# Shaping a minibinder against a bacterial response regulator

The target was a bacterial response regulator, possibly just one domain of the full protein. Its binding site combined a largely nonpolar patch of helix and sheet with a strand whose backbone was available for pairing.

Target sequence: RMMDDSFNYSDQPLVLVVDDVPDNLELMSELLLDSYRVKVASTGINALRIAASDTPPDLILLDVMMPGMDGYEVCRALKQNPRTENIPVIFLT

Starting minibinder, 77 residues: RRRRRRRKRRKLRIVKKIIKIIFRWIRRNKENGDTPDVLAFIIPQPGGVVTVIIATPNLVEVEEFEEEEEEEEEEEE

The predicted pose of the binder on its target:
Amino acid sequence: RMMDDSFNYSDQPLVLVVDDVPDNLELMSELLLDSYRVKVASTGINALRIAASDTPPDLILLDVMMPGMDGYEVCRALKQNPRTENIPVIFLT
Amino acid sequence: RRRRRRRKRRKLRIVKKIIKIIFRWIRRNKENGDTPDVLAFIIPQPGGVVTVIIATPNLVEVEEFEEEEEEEEEEEE
Repeated sequence: RMMDDSFNYSDQPLVLVVDDVPDNLELMSELLLDSYRVKVASTGINALRIAASDTPPDLILLDVMMPGMDGYEVCRALKQNPRTENIPVIFLT
Repeated sequence: RRRRRRRKRRKLRIVKKIIKIIFRWIRRNKENGDTPDVLAFIIPQPGGVVTVIIATPNLVEVEEFEEEEEEEEEEEE
């Protein structure tokens, strides 16, 4: 359906990785980029902003133990927002 | 520490396999007209086992992944 872009990446799914530790974001991105498009967020607030953006992720990897807004709070907010409620969430415990 | 990073890398390879399984499952459910709403929990367990709990509106499945044969990391030193 999105043929007007003619992108070569084809339609690799977009994975949003949420973790407050930069080394974890780097590791996850390194391992995922050969198969998926990747965006990263270091806070729950930014994760919510990206998830509700014009380019929503197809799946969210969500670290639980984060300062401030933890992963459960992020997931709760995602499911309360109709624009993001159907995005699959994988919790990293 | 270097050892901790290698352990994280092995866990993340398991996570990558789980992501592939979840996307495949979502694609099949879309073909059936379902709206996917999936939560998954990846729980490392002792003994090199990773328990994966996949919850959907109609079903909860639990799968266990035993030590992956991808790499036997013997560089703990």

In the starting model, the binder's first helix lay across target residues including L27, M28, L31, Y36, L59 and L61. Its first strand ran alongside target V89 to F91, joined by backbone hydrogen bonds. Each trial made one or more swaps in the parent, the best design up to that point, and was compared with it. All structures and effects described here came from computation, not experiment.

## The middle of the first helix

Trial 1 swapped K to I at position 11, where the binder's lysine had no steady contact with the target. Predicted binding was stronger, and the variant became the parent. The isoleucine made no lasting contact either, but elsewhere binder I42 gained packing against target L92 and a backbone pairing with T93. Binder R5 lost its contact with target L27, and binder K8 its hydrogen bond to N24. Any benefit was probably indirect, perhaps through the way the helix settled within the binder.

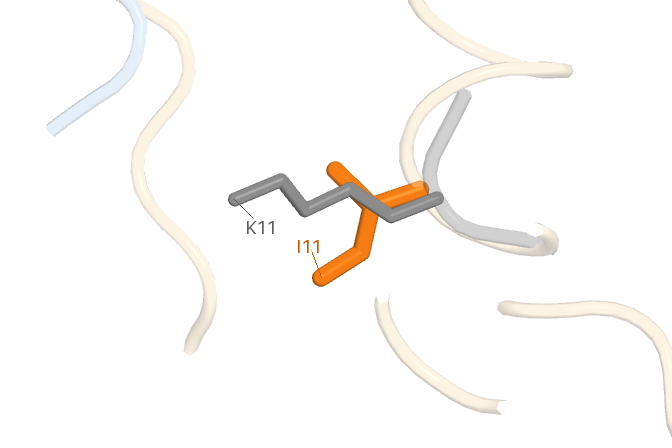
The K to I swap at position 11, with the old side chain in gray, the new one in orange, and no target residue near enough to appear in blue. Dashes in these pictures mark polar contacts in a single prediction; the description keeps to bonds found in a majority of the models.

In trial 2, the change was L to M at position 12, a helix residue that rested on target L27, M28 and L31. Predicted affinity rose, and the methionine was carried forward. It kept M28 and L31 and reached L32 in place of L27, which binder R5 now touched again. A longer, more flexible nonpolar chain may have fitted this hydrophobic patch better than branched leucine.

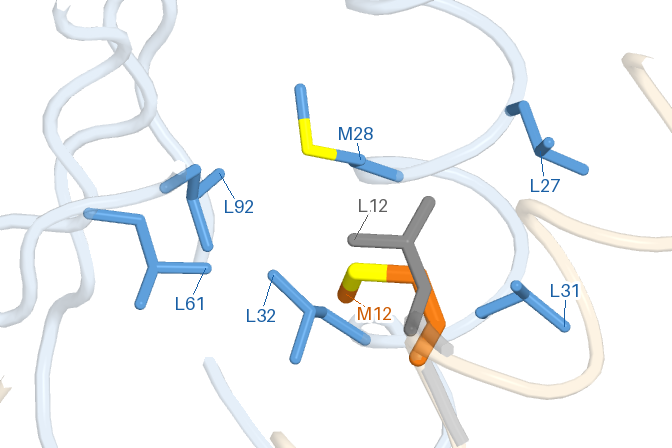
L to M at position 12, with target L27, M28, L31, L32, L61 and L92.

## The strand pairing and the helix flank

Trial 3 changed V to G at position 38 in the binder's first strand, where valine paired its backbone with target V89. The swap was predicted to weaken binding greatly and was dropped. Glycine lost the pairing and only grazed target P88 and V89. Valine favors an extended backbone, whereas glycine is very flexible, so this end of the strand probably loosened.

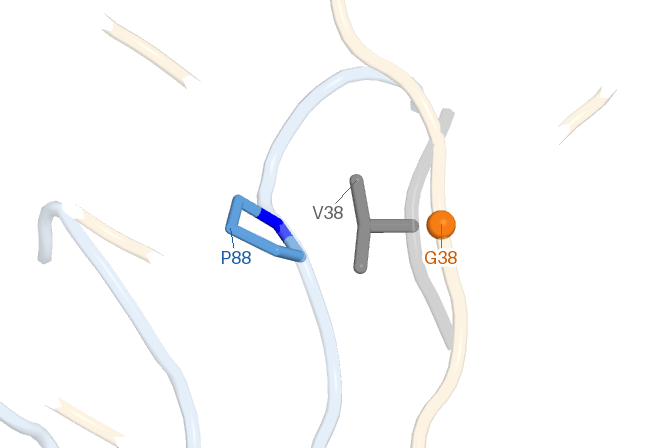
V to G at position 38, beside target P88.

The same valine, with its backbone bond to target V89, was the subject of trial 4, V to I at position 38. Predicted binding was essentially unchanged, and the parent stayed. Isoleucine preserved the pairing. Like valine it branches at the beta carbon, which probably supported the strand equally well.

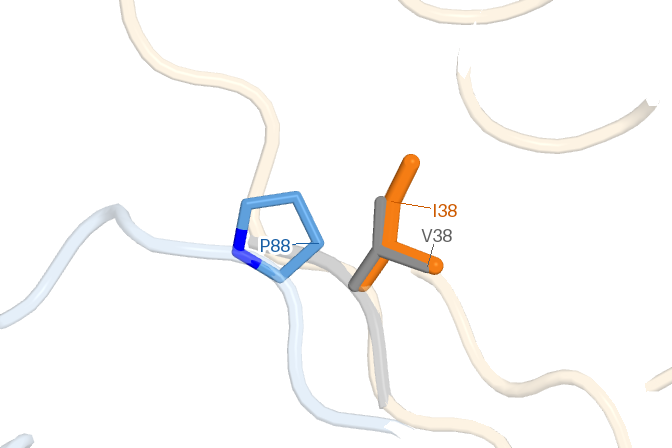
V to I at position 38, beside target P88.

Trial 5 combined K to Y at position 8 with V to W at position 38. The helix lysine had lain against target N24, L27 and M28, and the valine had paired with V89. The predicted effect was strongly negative, so neither swap was kept. Tyrosine touched N24 and L27 but not M28, while tryptophan retained the backbone pairing. Either bulky ring might have fitted poorly, but their effects could not be separated.

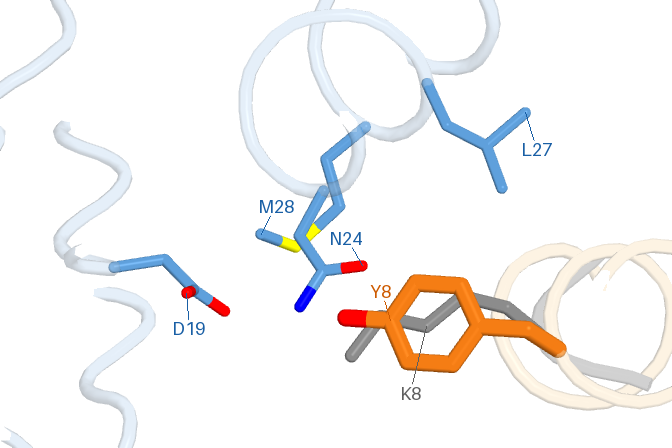
K to Y at position 8, with target D19, N24, L27 and M28.

Trial 6 paired K to L at position 8 with T to N at position 35. The lysine had contacted target N24, L27 and M28, and the threonine, in a binder loop, had touched N86. Predicted affinity held about level, and the parent was retained. Both new residues kept their predecessors' partners. Binder M12 took over from I19 against target L61, and binder R9 exchanged its salt bridge with target E30 for packing on L27. These gains and losses may have canceled.

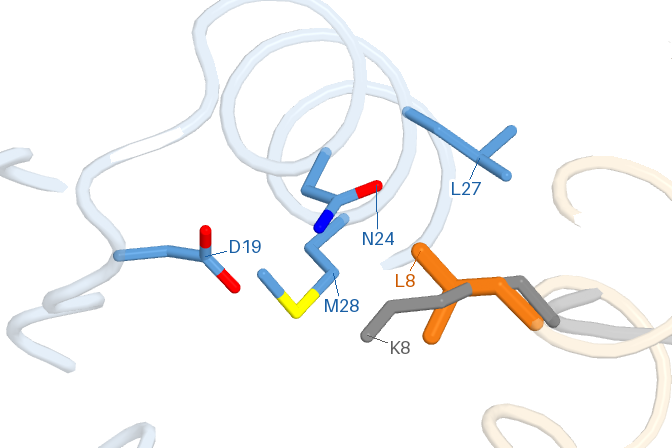
K to L at position 8, shown near target D19, N24, L27 and M28.

In trial 7, F to R at position 41 replaced a strand residue that lay against target F91. Predicted binding was weaker, and the phenylalanine stayed. Arginine still reached F91, but a flexible, charged chain was probably a poorer partner for that ring than another aromatic group.

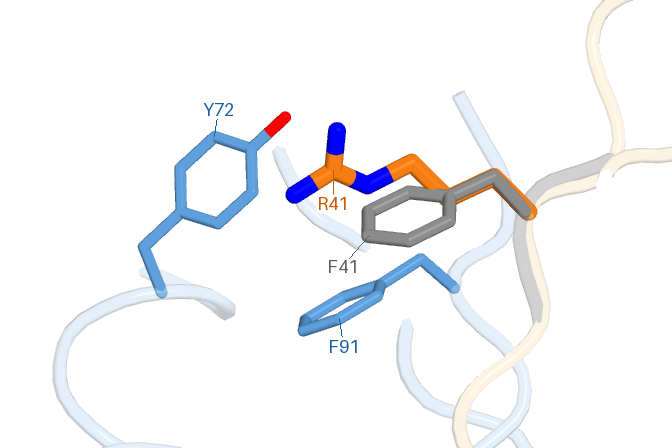
F to R at position 41, with target Y72 and F91.

Trial 8 made the swap of K to L at position 8 alone, again replacing the lysine that touched target N24, L27 and M28. The predicted effect was neutral, leaving the parent in place. Leucine covered the same residues. Once more binder M12 replaced I19 against target L61, and binder R9 lost its salt bridge to E30. Leucine could apparently stand in for the hydrocarbon stem of lysine. The similarity to trial 6 also suggested that the asparagine there had mattered little.

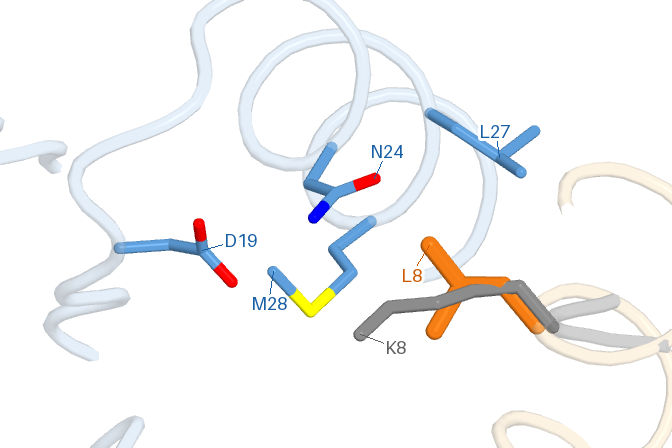
K to L at position 8 on its own, with target D19, N24, L27 and M28.

## The loop, the strand end and the helix contacts

Trial 9 swapped D to S at position 37, the loop residue just before the binder's first strand, which formed a salt bridge with target K79. Predicted binding hardly moved, and the swap was not adopted. Serine made a hydrogen bond to K79, while binder T35 lost contact with target N86. A neutral polar partner seemed to serve this lysine about as well as a charged one.

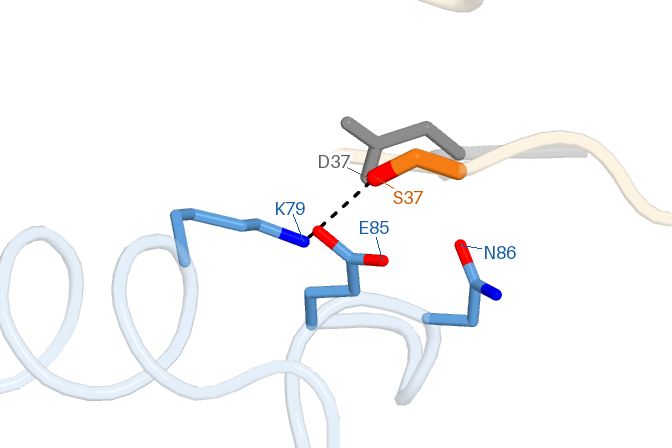
D to S at position 37, with target K79, E85 and N86.

Trial 10 introduced I to T at position 42. This strand isoleucine packed against target I90 and L92, and its backbone bonded to F91 and T93. Predicted affinity fell sharply, so the parent stood. Threonine kept the pairing with F91 and added a hydrogen bond to that residue's backbone, but it lost the nonpolar packing and part of the bonding to T93. Its hydroxyl group probably suited these hydrophobic surroundings poorly, and the extra hydrogen bond did not compensate.

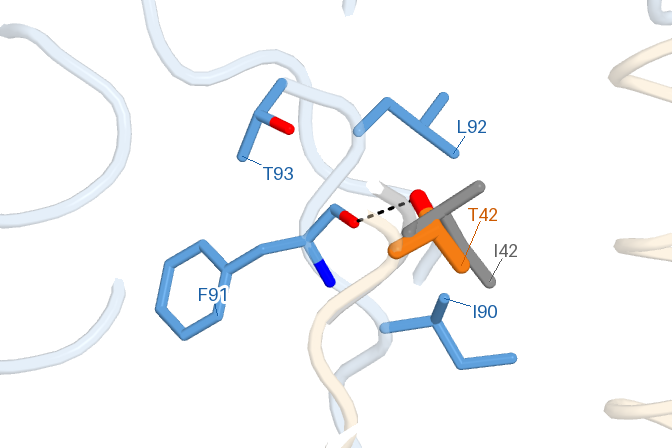
I to T at position 42, with target I90, F91, L92 and T93.

For trial 11, the swap was I to R at position 26, late in the first helix, where isoleucine touched target P88. There was no appreciable change in predicted binding, and the parent was kept. Arginine maintained the P88 contact and hydrogen-bonded to the backbone of target N86. Meanwhile binder T35 lost its packing on N86, and binder K16 its packing on L31, which may have offset the new bond.

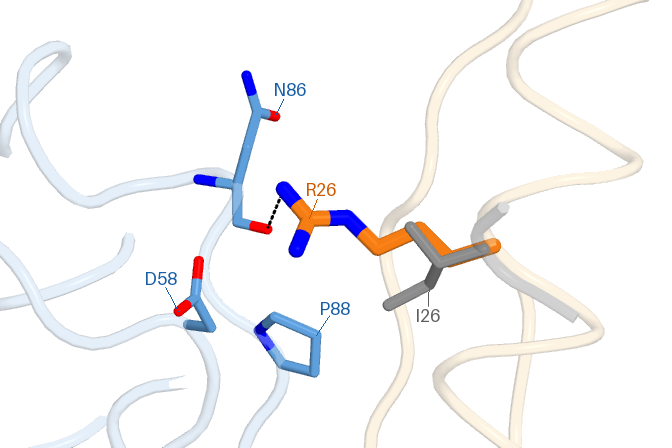
I to R at position 26, with target D58, N86 and P88.

Trial 12 changed I to L at position 42, replacing the side chain that rested on target I90 and L92. This was predicted to weaken binding, and it was discarded. Leucine lost both contacts and, like threonine, part of the bonding to T93. Farther away, binder R9 let go of target E30 and L31. Because leucine is an isomer of isoleucine, the result suggested that shape mattered here as well as hydrophobicity.

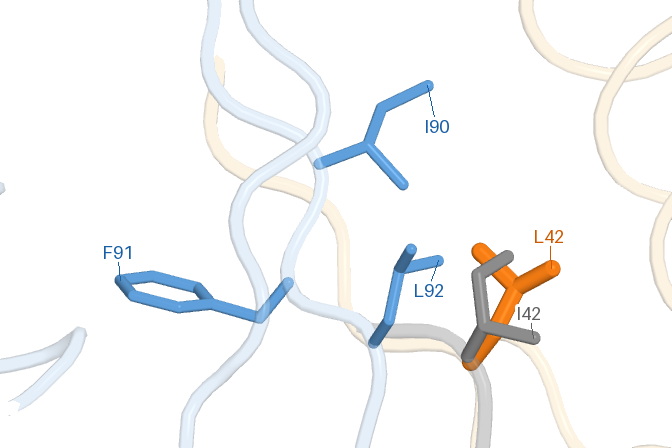
I to L at position 42, with target I90, F91 and L92.

In trial 13, K to E at position 8 reversed the charge of the residue lying on target N24, L27 and M28. The predicted effect was negative, and the parent remained. Glutamate only brushed N24 and L27. It offered less hydrocarbon surface than lysine or leucine, and it may also have been repelled by nearby target D19.

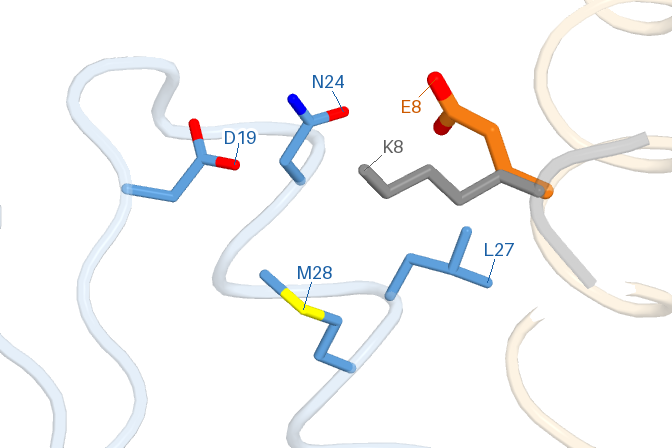
K to E at position 8, with target D19, N24, L27 and M28.

Trial 14 swapped K to L at position 16 in the first helix. The lysine packed against target L31, hydrogen-bonded to its backbone and formed a salt bridge with D34. Predicted affinity stayed much the same, so the lysine was retained. Leucine gave up those interactions and settled on target L32, which binder M12 no longer touched. At this boundary between polar and nonpolar surface, either kind of contact appeared adequate.

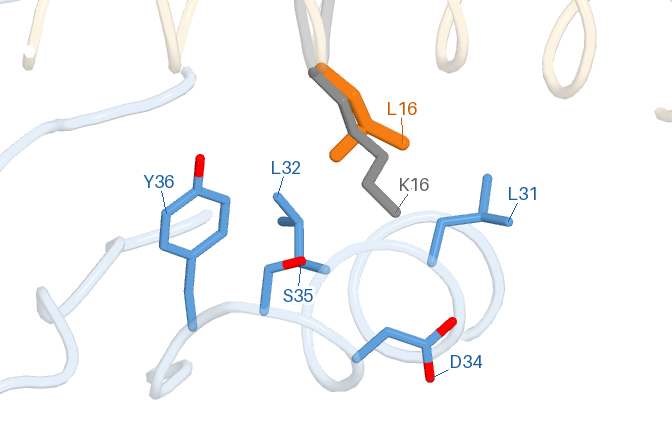
K to L at position 16, with target L31, L32, D34, S35 and Y36.

Trial 15 joined K to L at position 8 with L to G at position 59. The lysine had contacted target N24, L27 and M28, whereas binder L59, in the third strand, had no steady target contact. Predicted binding was stronger, and both swaps passed into the new parent. Leucine kept the lysine's partners, glycine made no lasting contact, and the surrounding shifts resembled those in trial 8. Since L8 alone had been neutral, the gain probably depended on G59, by itself or together with L8. The contacts did not reveal how.

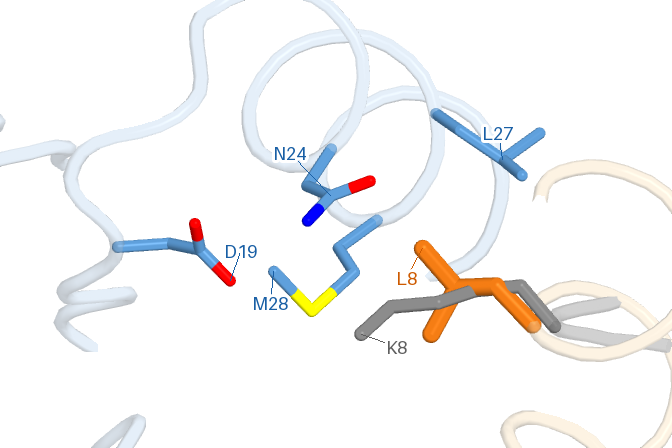
K to L at position 8, one of this trial's swaps, with target D19, N24, L27 and M28.

Trial 16 made the swap I to V at position 42, where isoleucine packed on target I90 and L92. Predicted binding was comparable to the parent's, and isoleucine stayed. Valine lost I90 but held L92 and the backbone bonds to F91 and T93. Set beside threonine and leucine, it suggested that this position needed a side chain that was both nonpolar and beta-branched.

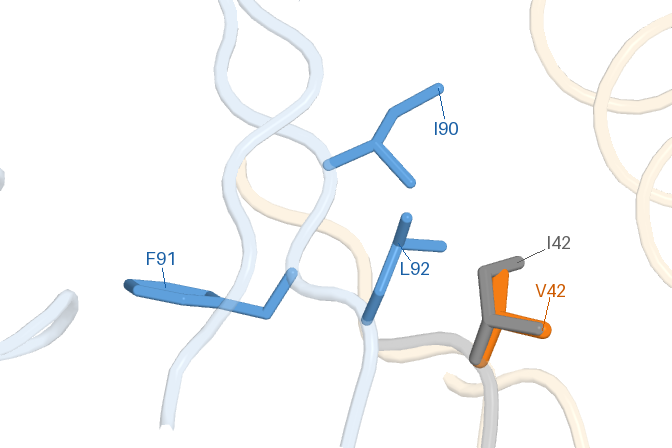
I to V at position 42, with target I90, F91 and L92.

## The resulting design

The best design came from trial 15 and differed from the start by carrying L8, I11, M12 and G59. Its predicted binding was much stronger than the starting design's, and its interface was modelled with confidence.

Final sequence: RRRRRRRLRRIMRIVKKIIKIIFRWIRRNKENGDTPDVLAFIIPQPGGVVTVIIATPNGVEVEEFEEEEEEEEEEEE

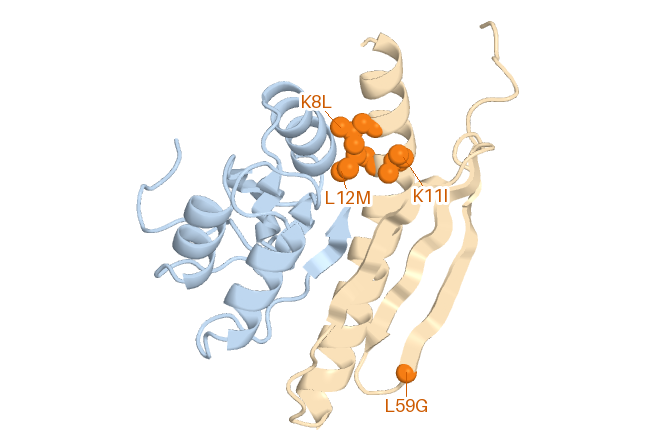
The whole final complex, with the target in pale blue, the binder in pale orange and the side chains that differ from the start as orange spheres.

## What the target wanted from a binder

The predictions favored a binder strand, positions 38 to 42, paired with the target backbone from V89 to T93. Valine or isoleucine suited both 38 and 42, and phenylalanine suited 41, against target F91. The substitutions to avoid were glycine at 38, arginine at 41, and leucine or especially threonine at 42.

On the helix, the predictions favored methionine over leucine at 12, against target M28, L31, L32 and L61. Position 8 accepted lysine or leucine but fared worse with glutamate, and tyrosine there combined with tryptophan at 38 was strongly disfavored. Binder V15, I19, I22 and F23 completed the nonpolar face in the model, though they were never varied.

Peripheral positions 16, 26, 35 and 37 tolerated the alternatives tried, and no salt bridge tested proved essential to predicted binding. Away from the contact surface, the predictions favored isoleucine at 11 and, alongside L8, glycine at 59, so residues without steady target contact also deserved attention.